# Editing a nanobody against the transcription regulator CooA-1

## The starting design and its interface

The starting design was a nanobody (VHH) set against the carbon monoxide oxidation system transcription regulator CooA-1 from Bacillota, on a surface made largely of loops. All structures and binding outcomes described here came from computational prediction, not from measurement.

Starting nanobody: QVQLVESGGGMVQPGGSLRLSCAASGFTISDSNMHWVRRAPGKGPEWVSTILAYQGRKSYADSVEGRFTISRDNAKNTLYLQMNSLKPEDTALYYCAKSDEGELPHQYDYWGQGTQVTVSS

Target, which may represent one domain of the protein: MRLTDTNLLEVLNSEEYSGVLKEFREQRYSKKAILYTPNTERNLVFLVKSGRVRVYLAYEDKEFTLAILEAGDIFCTHTRAFIQAMEDTTILYTDIRNFQNIVVEFPAFSLNMVKVLGDLLKNSLTIINGLVFKDARLRLAEFLVQAAMDTGLKVPQGIKLELGLNTEEIALMLGTTRQTVSVLLNDFKKMGILERVNQRTLLLKDLQKLKEFSSGV

This is the structural model for those sequences.
């Protein structure tokens, strides 16, 4: 699930911005490796070149996943979040001073960055709204509706959702427990809304009924 | 000056256990992110485990989770890796590494010399 509508990797690969890419350094990370923490002092900007990382908050034994970043997504250090590889991942990174030079040297690039910042703000406000006003059933329904719209594959039996997330990972994104997500998914199955194809893939059989949960409560 | 000295490696049969130590000097171990990294013969470095300065949070590679435990003794300024249920594929040179806050793994400031772990029947 992409954090923003703008794919900066596609922008950076264009001929117009070929010099910008040279300002980034490349680094590889194994699955589950921690890239950055809340105590990271260097102010870095990074892009996911390949793989996936999760952005999460943690306190004591509790975690909450704010976002999963995919190829083309951008984020920064100097936040309250941990950044961890969900699979083998390659990032492109630069420090904030070098990033400032990029903006000066390539002024049109800053318009792309304003759009990215707007998308990040919108996504953050959506998360806050969900946590403040919505229960776990509604949040799961909305999550599945959004996944179907973003990356759903229409098949004769319904819409196939290749989420790339197991039940525990979904729970971390919704701010709830694995047990709660399992119960809710089973409830949706009993209602004929969906069925599980495998650990990371669902078949959505009745998108309209799921939408009624997410919009009508 | 920052120094890291690994010890505790050796030969062990499959299913056995070893405890690696990394004595740190020149800095306070609890103020840094500390890592175990291994290099098997003919292969590049493989991240094994991390203990963060931030709240002592721990993470492990899939290949070792449930079998290995990272820990530290702040009074002795020493990092540990308890390795249980060892397998032949765990055979490697094991390094202790320190990273500064915000540094990427390949930018680890300091590495030890490594300690050899060999798992064979």
């Amino acid at each position: 699930m992409r954090l923003t509508d703008t794919n900066l990797l596609e922008v950076l690969n264009s001929e117009e911005y070929s010099g910008v890419l040279k300002e980034f350094r490349e680094q590889r990370y194994s699955k589950k490796a921690i890239l950055y923490t809340p105590n990271t002092e260097r102010n870095l900007v990074f892009l996911v070149k390949s793989g996936r990382v999760r952005v999460y908050l943690a306190y004591e034994d509790k975690e909450f996943t704010l976002a999963i970043l995919e190829a083309g997504d951008i984020f920064c250090t100097h936040t309250r979040a941990f950044i961890q590889a969900m699979e083998d991942t390659t990032i492109l990174y630069t420090d904030i001073r070098n990033f400032q030079n990029i903006v000066v040297e390539f002024p049109a690039f800053s318009l792309n960055m304003v759009k990215v910042l707007g998308d990040l703000l919108k996504n953050s406000l959506t998360i806050i709204n969900g946590l403040v006003f919505k229960d776990a059933r509604l949040r799961l329904a909305e999550f599945l509706v959004q996944a179907a719209m973003d990356t759903g594959l229409k098949v004769p039996q319904g819409i196939k959702l290749e989420l790339g997330l197991n039940t525990e990972e979904i729970a971390l994104m919704l701010g709830t427990t694995r047990q709660t997500v399992s119960v809710l998914l089973n409830d949706f199955k009993k209602m004929g809304i969906l069925e599980r194809v495998n650990q990371r893939t669902l078949l959505l059989k009745d998108l309209q009924k799921l939408k009624e949960f997410s919009s009508g409560v | 000056q920052v120094q890291l000295v690994e010890s505790g490696g050796g030969m062990v049969q499959p299913g056995g256990s070893l405890r690696l130590s990394c004595a740190a000097s020149g800095f306070t171990i609890s103020d840094s992110n500390m890592h175990w990294v291994r290099r098997a013969p003919g292969k590049g470095p493989e991240w094994v485990s991390t203990i963060l300065a931030y709240q002592g949070r721990k993470s492990y590679a899939d290949s070792v989770e449930g079998r290995f435990t990272i820990s530290r003794d702040n009074a002795k300024n020493t990092l540990y890796l308890q390795m249980n249920s060892l397998k032949p594929e765990d055979t490697a040179l094991y390094y202790c590494a320190k990273s500064d806050e915000g540094e990427l793994p390949h930018q680890y400031d300091y590495w030890g010399q490594g300690t050899q772990v060999t798992v064979s029947s």

Residues are numbered sequentially along each chain, without an antibody numbering scheme. In the binder's framework, Trp47 rested on target Lys32 and Ala33, Asp62 formed salt bridges with target Lys31 and Lys32, and Glu65 also paired with Lys32. In CDR2, Leu52, Tyr54 and Arg57 gathered around target Phe82, while Ser59 lay against target Ile34. In CDR3, Glu101 hydrogen-bonded to target Thr37 and Thr40, Leu104 met target Tyr29 and Tyr36, and His106 hydrogen-bonded to target Gln27.

Each variant was made from, and compared with, the best design up to that point, termed the baseline.

## p.Arg57Ile and p.Leu104Pro

Combining p.Arg57Ile in CDR2 with p.Leu104Pro in CDR3 greatly reduced predicted binding. Arg57 had hydrogen-bonded to the backbone of target Glu60, which an isoleucine side chain cannot do, and Leu104 had lain against target Tyr29 and Tyr36. The variant could not be placed reliably, so its contacts offered no explanation, and the starting design remained the baseline.

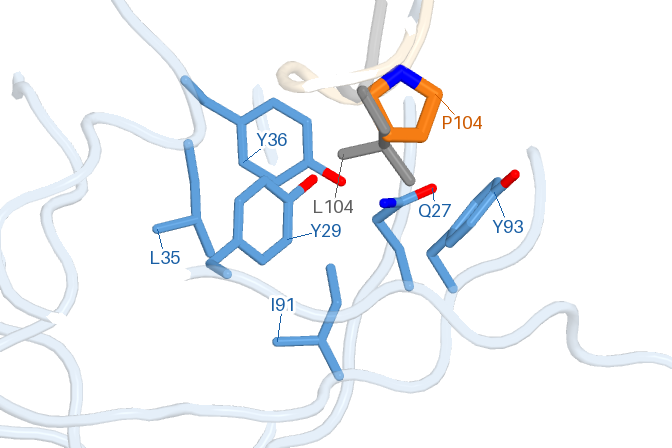
The p.Leu104Pro edit near target Tyr29 and Tyr36, with the old side chain in gray, the new one in orange and target residues in blue. Throughout, dashed lines are the polar contacts of just the one model drawn; the text counts only contacts that most of the models share.

## p.Gln107Glu

The CDR3 edit p.Gln107Glu left predicted binding essentially unchanged. Glutamine had made no consistent contact, whereas glutamate lay against target Gln27 and hydrogen-bonded to target Tyr93. These gains may only have offset the cost of drawing a charged group out of water. The edit was not retained.

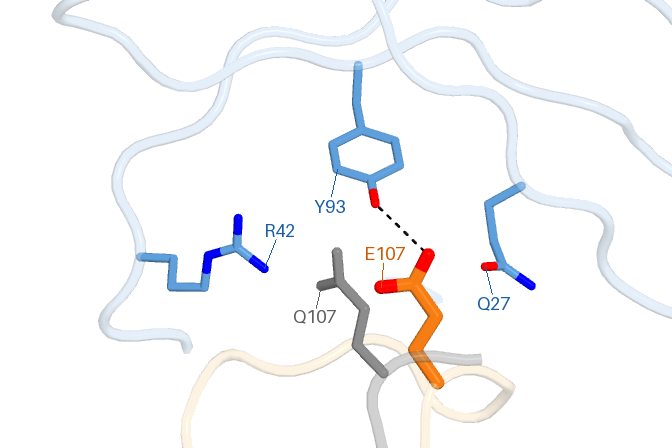
The p.Gln107Glu edit with target Gln27, Arg42 and Tyr93.

## p.Arg57Tyr and p.Glu101Leu

The variant carrying p.Arg57Tyr in CDR2 and p.Glu101Leu in CDR3 was predicted to bind far more weakly. Arg57 had bonded to the backbone of target Glu60, and Glu101 to target Thr37 and the backbone of Thr40. Replacing polar anchors in both loops plausibly unsettled the interface, but no dependable pose emerged to confirm this. Both edits were dropped.

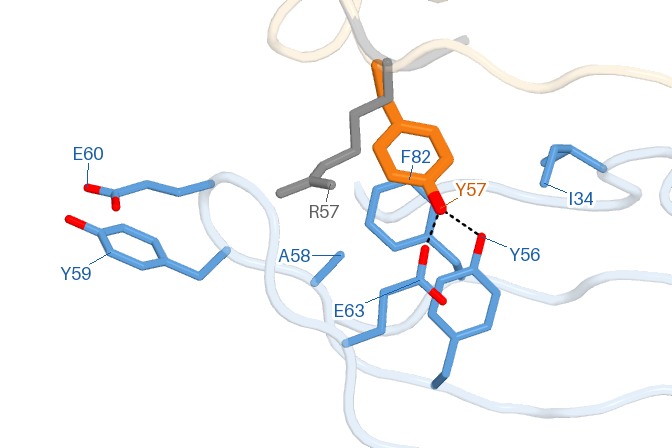
The p.Arg57Tyr edit among target residues including Ala58, Glu60 and Phe82.

## p.Leu104Pro and p.Pro105Val

With the adjacent CDR3 edits p.Leu104Pro and p.Pro105Val, predicted affinity increased greatly. Pro105 had only grazed target Gln27; Val105 settled against target Ile34, Leu35 and Tyr36 and formed a main-chain hydrogen bond with Leu35. Pro104 kept the leucine's contact with target Tyr36 but gave up Tyr29. The pose shifted, binder Gly102 paired backbone to backbone with target Glu41 and Arg42, and the backbone of binder His106 bonded to target Gln27.

Proline lacks an amide hydrogen and restricts the backbone, so moving it one position earlier may have both freed a hydrogen-bond donor and shaped CDR3 to follow the target loop. Neither edit could be credited alone. The pair was carried forward as the new baseline.

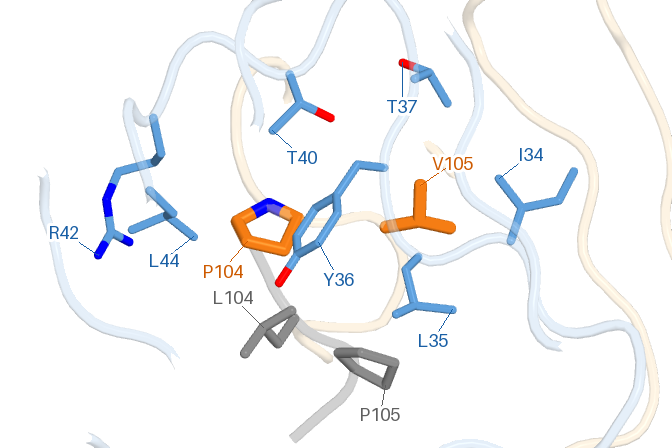
The p.Leu104Pro and p.Pro105Val edits beside target Ile34, Leu35, Tyr36 and Arg42.

## p.Arg57Val and p.His106Gly

Together, p.Arg57Val in CDR2 and p.His106Gly in CDR3 were predicted to be highly damaging. Val57 still reached target Phe82 but lost Ala58 and the bond to Glu60. His106 had rested on target Tyr29 and Ala33 and bonded to the backbone of Ile34, whereas glycine only brushed target Gln27 and Tyr29. The binder also shifted, losing its Gly102 backbone bonds and the contact of Val105 with target Tyr36. The smaller residues probably left both loops less well supported, and neither was kept.

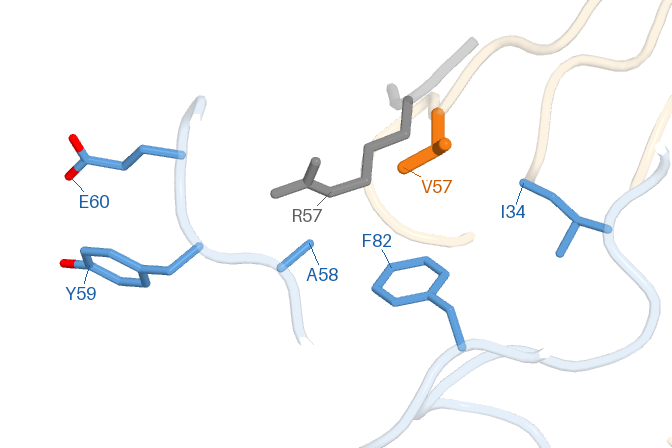
The p.Arg57Val edit with target Ala58, Glu60 and Phe82.

## p.Arg57Lys and p.Pro104Ile

Predicted affinity decreased sharply with p.Arg57Lys in CDR2 and p.Pro104Ile in CDR3. Lysine lost the bond to target Glu60, although it met target Ile34, Tyr56 and Phe82 and formed a salt bridge with Glu63. Isoleucine added target Leu44 and Tyr93 to the existing Tyr36 contact. However, binder Val105 lost its hold on target Ile34 and Tyr36 and its backbone bond with Leu35. The new side-chain contacts apparently could not make up for these losses, and the baseline stood.

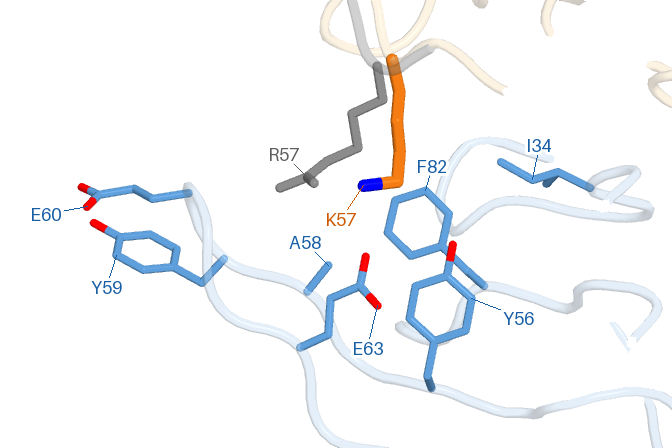
The p.Arg57Lys edit with target Ile34, Tyr56, Glu60, Glu63 and Phe82.

## p.Arg57Asn

On its own, the CDR2 edit p.Arg57Asn strongly reduced predicted binding. Arginine had stretched across target Ala58 and Phe82 to the backbone of Glu60. Asparagine can form hydrogen bonds but was probably too short to span this distance, although the variant's placement was too uncertain to tell. The edit was discarded, having shown that a change at position 57 alone could undo the modelled interface.

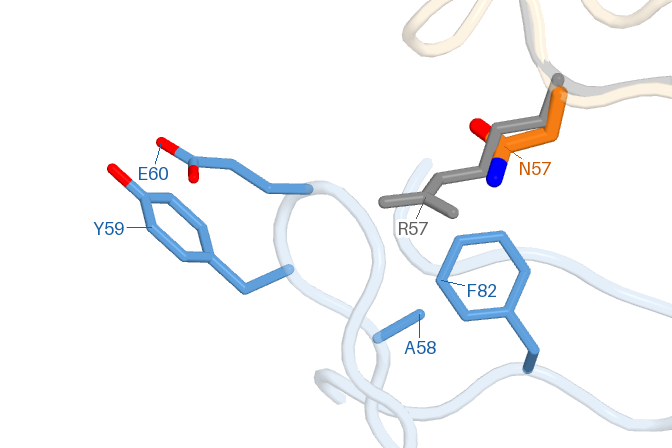
The p.Arg57Asn edit near target Ala58, Tyr59, Glu60 and Phe82.

## p.Glu103Gly

The variant with p.Glu103Gly in CDR3 was predicted to bind much worse. Glutamate had formed a salt bridge with target Arg42; glycine merely skimmed target Thr40. Binder Gly102 also lost its bond to target Arg42, and Pro104 and Val105 left target Tyr36, although Glu101 gained contact with target Asn39. Losing the charge pair while adding backbone flexibility may have loosened the whole loop. Glu103 was retained.

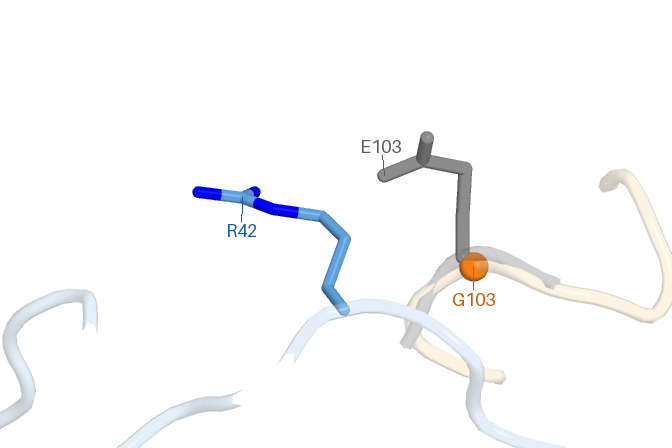
The p.Glu103Gly edit beside target Arg42.

## p.Leu52Ala

Shortening a CDR2 side chain through p.Leu52Ala caused a large decrease in predicted affinity. Leucine had rested on target Thr37, which alanine hardly reached. Elsewhere, binder His106 lost its backbone bond to target Gln27, and Arg57 gained a salt bridge with target Glu63. These modest changes did not fully explain the size of the effect, though leucine's bulk may have filled space between CDR2 and the target. The edit was set aside.

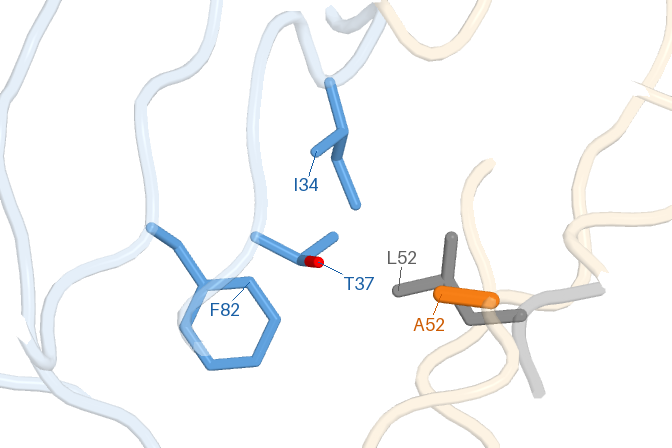
The p.Leu52Ala edit with target Ile34, Thr37 and Phe82.

## p.Ala53Ser and p.Arg57Val

The CDR2 pair p.Ala53Ser and p.Arg57Val reduced predicted binding. Ala53 had made no stable contact, and serine only just reached target Asn39. Valine exchanged the arginine's contacts with target Ala58, Glu60 and Phe82 for a glancing one with Ile34. That loss was the likelier cause, although the edits were not separated. The baseline was kept.

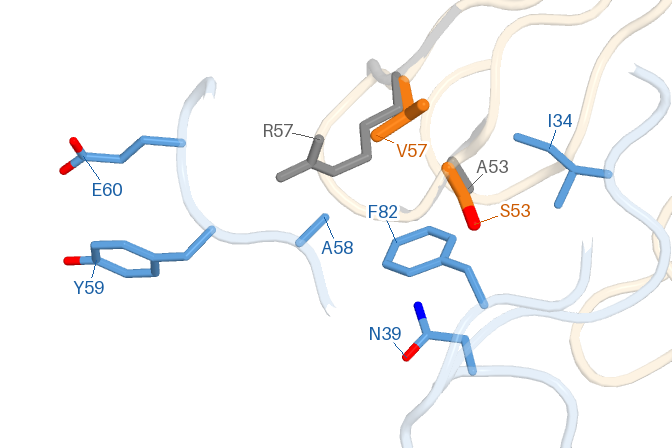
The p.Ala53Ser and p.Arg57Val edits with target Ile34, Asn39, Glu60 and Phe82.

## p.Gln107Glu alongside Pro104 and Val105

Introduced into the remodelled CDR3, p.Gln107Glu improved predicted binding. Glutamine had scarcely touched target Arg42, whereas the similarly sized but negatively charged glutamate formed a salt bridge with it. Binder Glu101 gained a hydrogen bond and packing with target Asn39, while His106 lost its backbone bond to target Gln27.

In the starting design, the same edit had been neutral and had engaged target Gln27 and Tyr93. Its value therefore seemed to depend on the loop bringing it within reach of a positive partner. This variant became the baseline.

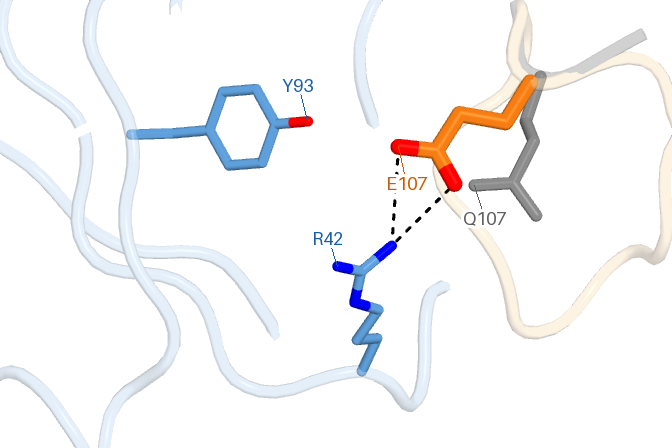
The p.Gln107Glu edit with target Arg42 and Tyr93.

## p.Tyr54Val and p.Glu103Ser

The edits p.Tyr54Val in CDR2 and p.Glu103Ser in CDR3 were predicted to be tolerated, with no clear gain. Valine kept the tyrosine's contacts with target Asn39 and Phe82 and traded Pro38 for Thr37, while binder Leu52 gained target Ile34. Serine lost the salt bridge to target Arg42 and only grazed Thr40. This contrasted with the earlier glycine at 103, perhaps because binder Glu107 now offered that arginine another partner, or because serine is less flexible. Neither edit was adopted.

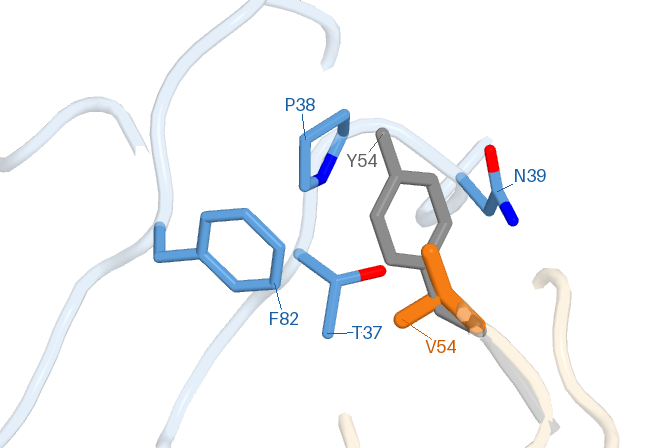
The p.Tyr54Val edit with target Thr37, Pro38, Asn39 and Phe82.

## p.Leu52Asp and p.Ser59Asn

With p.Leu52Asp and p.Ser59Asn in CDR2, the nanobody was predicted to bind much more weakly. Asn59 lay against target Ile34 as serine had, but Asp52 made only marginal contact with target Thr37 and Phe82. The pose moved, and despite new contacts from binder Gln55, Arg57 and Pro104, Glu101 left target Asn39 and Gly102 lost its bond to target Glu41. As with alanine, the result suggested a need for hydrophobic bulk at 52, though Asn59 may have contributed. The baseline did not change.

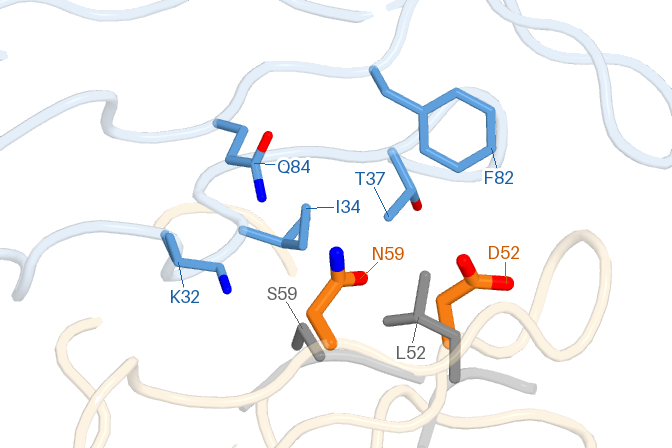
The p.Leu52Asp and p.Ser59Asn edits with target Ile34, Thr37 and Phe82.

## p.Tyr54Leu and p.Pro104Gln

Predicted binding was severely reduced by p.Tyr54Leu in CDR2 together with p.Pro104Gln in CDR3. Tyr54 had covered target Pro38, Asn39 and Phe82, and Pro104 had met target Tyr36. No trustworthy pose was obtained for the variant. Since valine had been tolerated at 54, loss of the proline's constraint was the more plausible cause. Both edits were rejected.

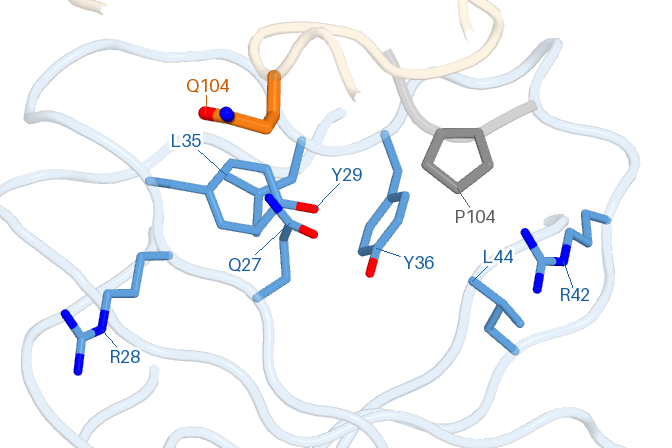
The p.Pro104Gln edit, with the variant overlaid on the baseline pose, near target Tyr29, Tyr36 and Arg42.

## p.Tyr54Trp and p.Glu107Asp

Pairing p.Tyr54Trp in CDR2 with p.Glu107Asp in CDR3 left predicted affinity about the same. Tryptophan covered the same target residues as tyrosine, while the shorter aspartate no longer formed the salt bridge with target Arg42. Gains elsewhere may have compensated: binder Gln55 met target Tyr59 and bonded to the backbone of Glu60, and binder Arg57 paired with target Glu63. The variant was not carried forward.

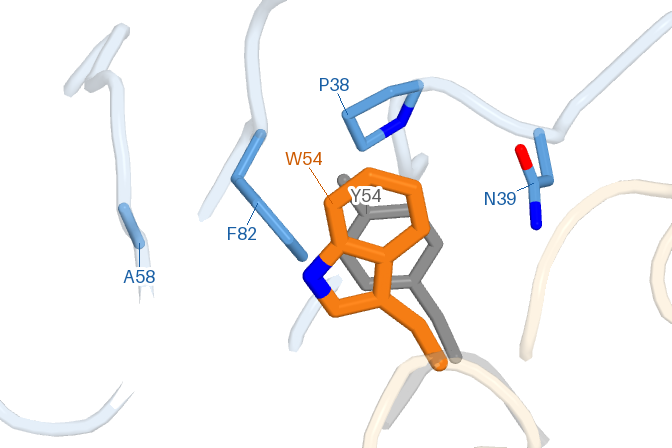
The p.Tyr54Trp edit with target Pro38, Asn39, Ala58 and Phe82.

## p.Tyr54Ala and p.Pro104Leu

The variant combining p.Tyr54Ala in CDR2 and p.Pro104Leu in CDR3 was predicted to bind worse. Alanine kept none of the tyrosine's contacts. Leucine reached target Arg42 and Leu44 as well as Tyr36, but binder Gly102 lost its backbone bond to that arginine. As with isoleucine, a larger residue at 104 may have added packing at the expense of nearby backbone pairing, though the alanine could also have mattered. The baseline was retained.

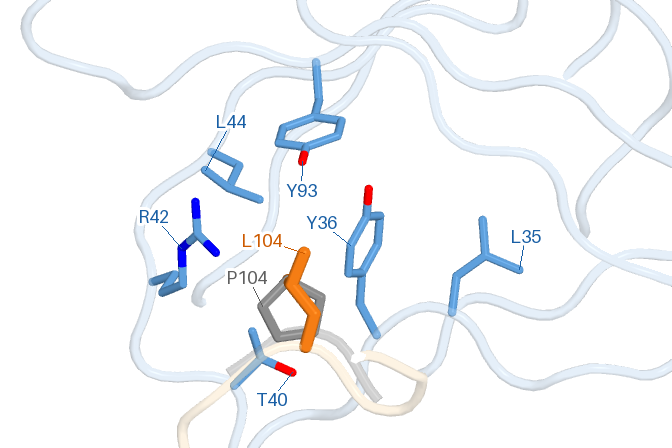
The p.Pro104Leu edit with target Tyr36, Arg42 and Leu44.

## p.Tyr54Asp

Predicted binding was essentially unchanged by the CDR2 edit p.Tyr54Asp. Aspartate lost target Pro38 and only brushed Asn39 and Phe82, while binder Pro104 gained contact with target Arg42. The tyrosine ring therefore appeared to contribute less than its contacts implied. The edit was not kept.

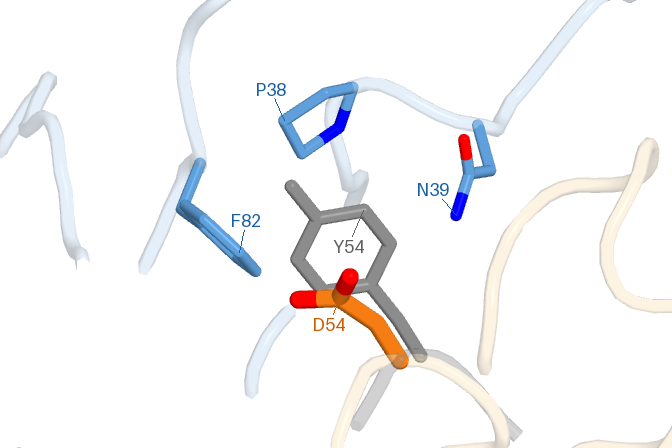
The p.Tyr54Asp edit with target Pro38, Asn39 and Phe82.

## The design carrying p.Leu104Pro, p.Pro105Val and p.Gln107Glu

The best design overall carried these three CDR3 edits. It was predicted to bind far more tightly than the starting nanobody, and its interface was modelled with confidence.

Final sequence: QVQLVESGGGMVQPGGSLRLSCAASGFTISDSNMHWVRRAPGKGPEWVSTILAYQGRKSYADSVEGRFTISRDNAKNTLYLQMNSLKPEDTALYYCAKSDEGEPVHEYDYWGQGTQVTVSS

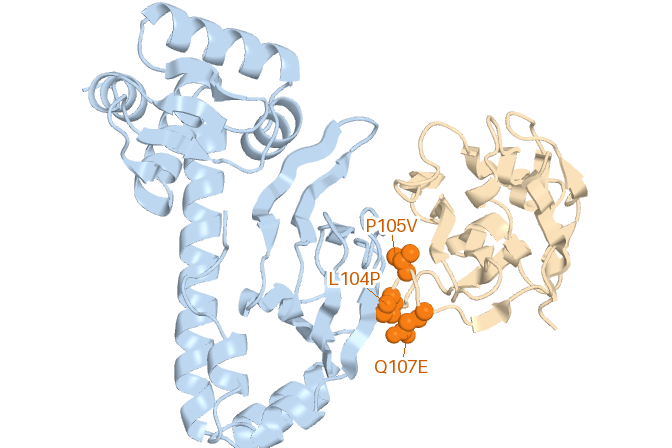
The whole final complex, with the target in pale blue, the binder in pale orange and side chains that differ from the start as orange spheres.

The predictions favored a CDR3 whose backbone paired with target Leu35, Glu41 and Arg42. This came with Gly102, a rigid proline at 104 and a compact hydrophobic valine at 105 against target Ile34 to Tyr36, with His106 lying on target Tyr29 and Ala33. They also favored acidic side chains facing target Arg42 from binder positions 103 and 107, although variants keeping just one of the two glutamates could match the best design.

In CDR2, the predictions favored hydrophobic Leu52 against target Thr37 and the long Arg57 reaching past target Phe82 to the backbone of Glu60, whereas position 54 accepted varied side chains. Framework Trp47, Asp62 and Glu65 still engaged the target's Lys31 to Ala33 segment but were never edited. The changes to avoid, on these predictions, were replacing Arg57, shrinking or charging Leu52, placing glycine at 103 or possibly 106, and exchanging Pro104 for a larger residue, even one that touched more of the target.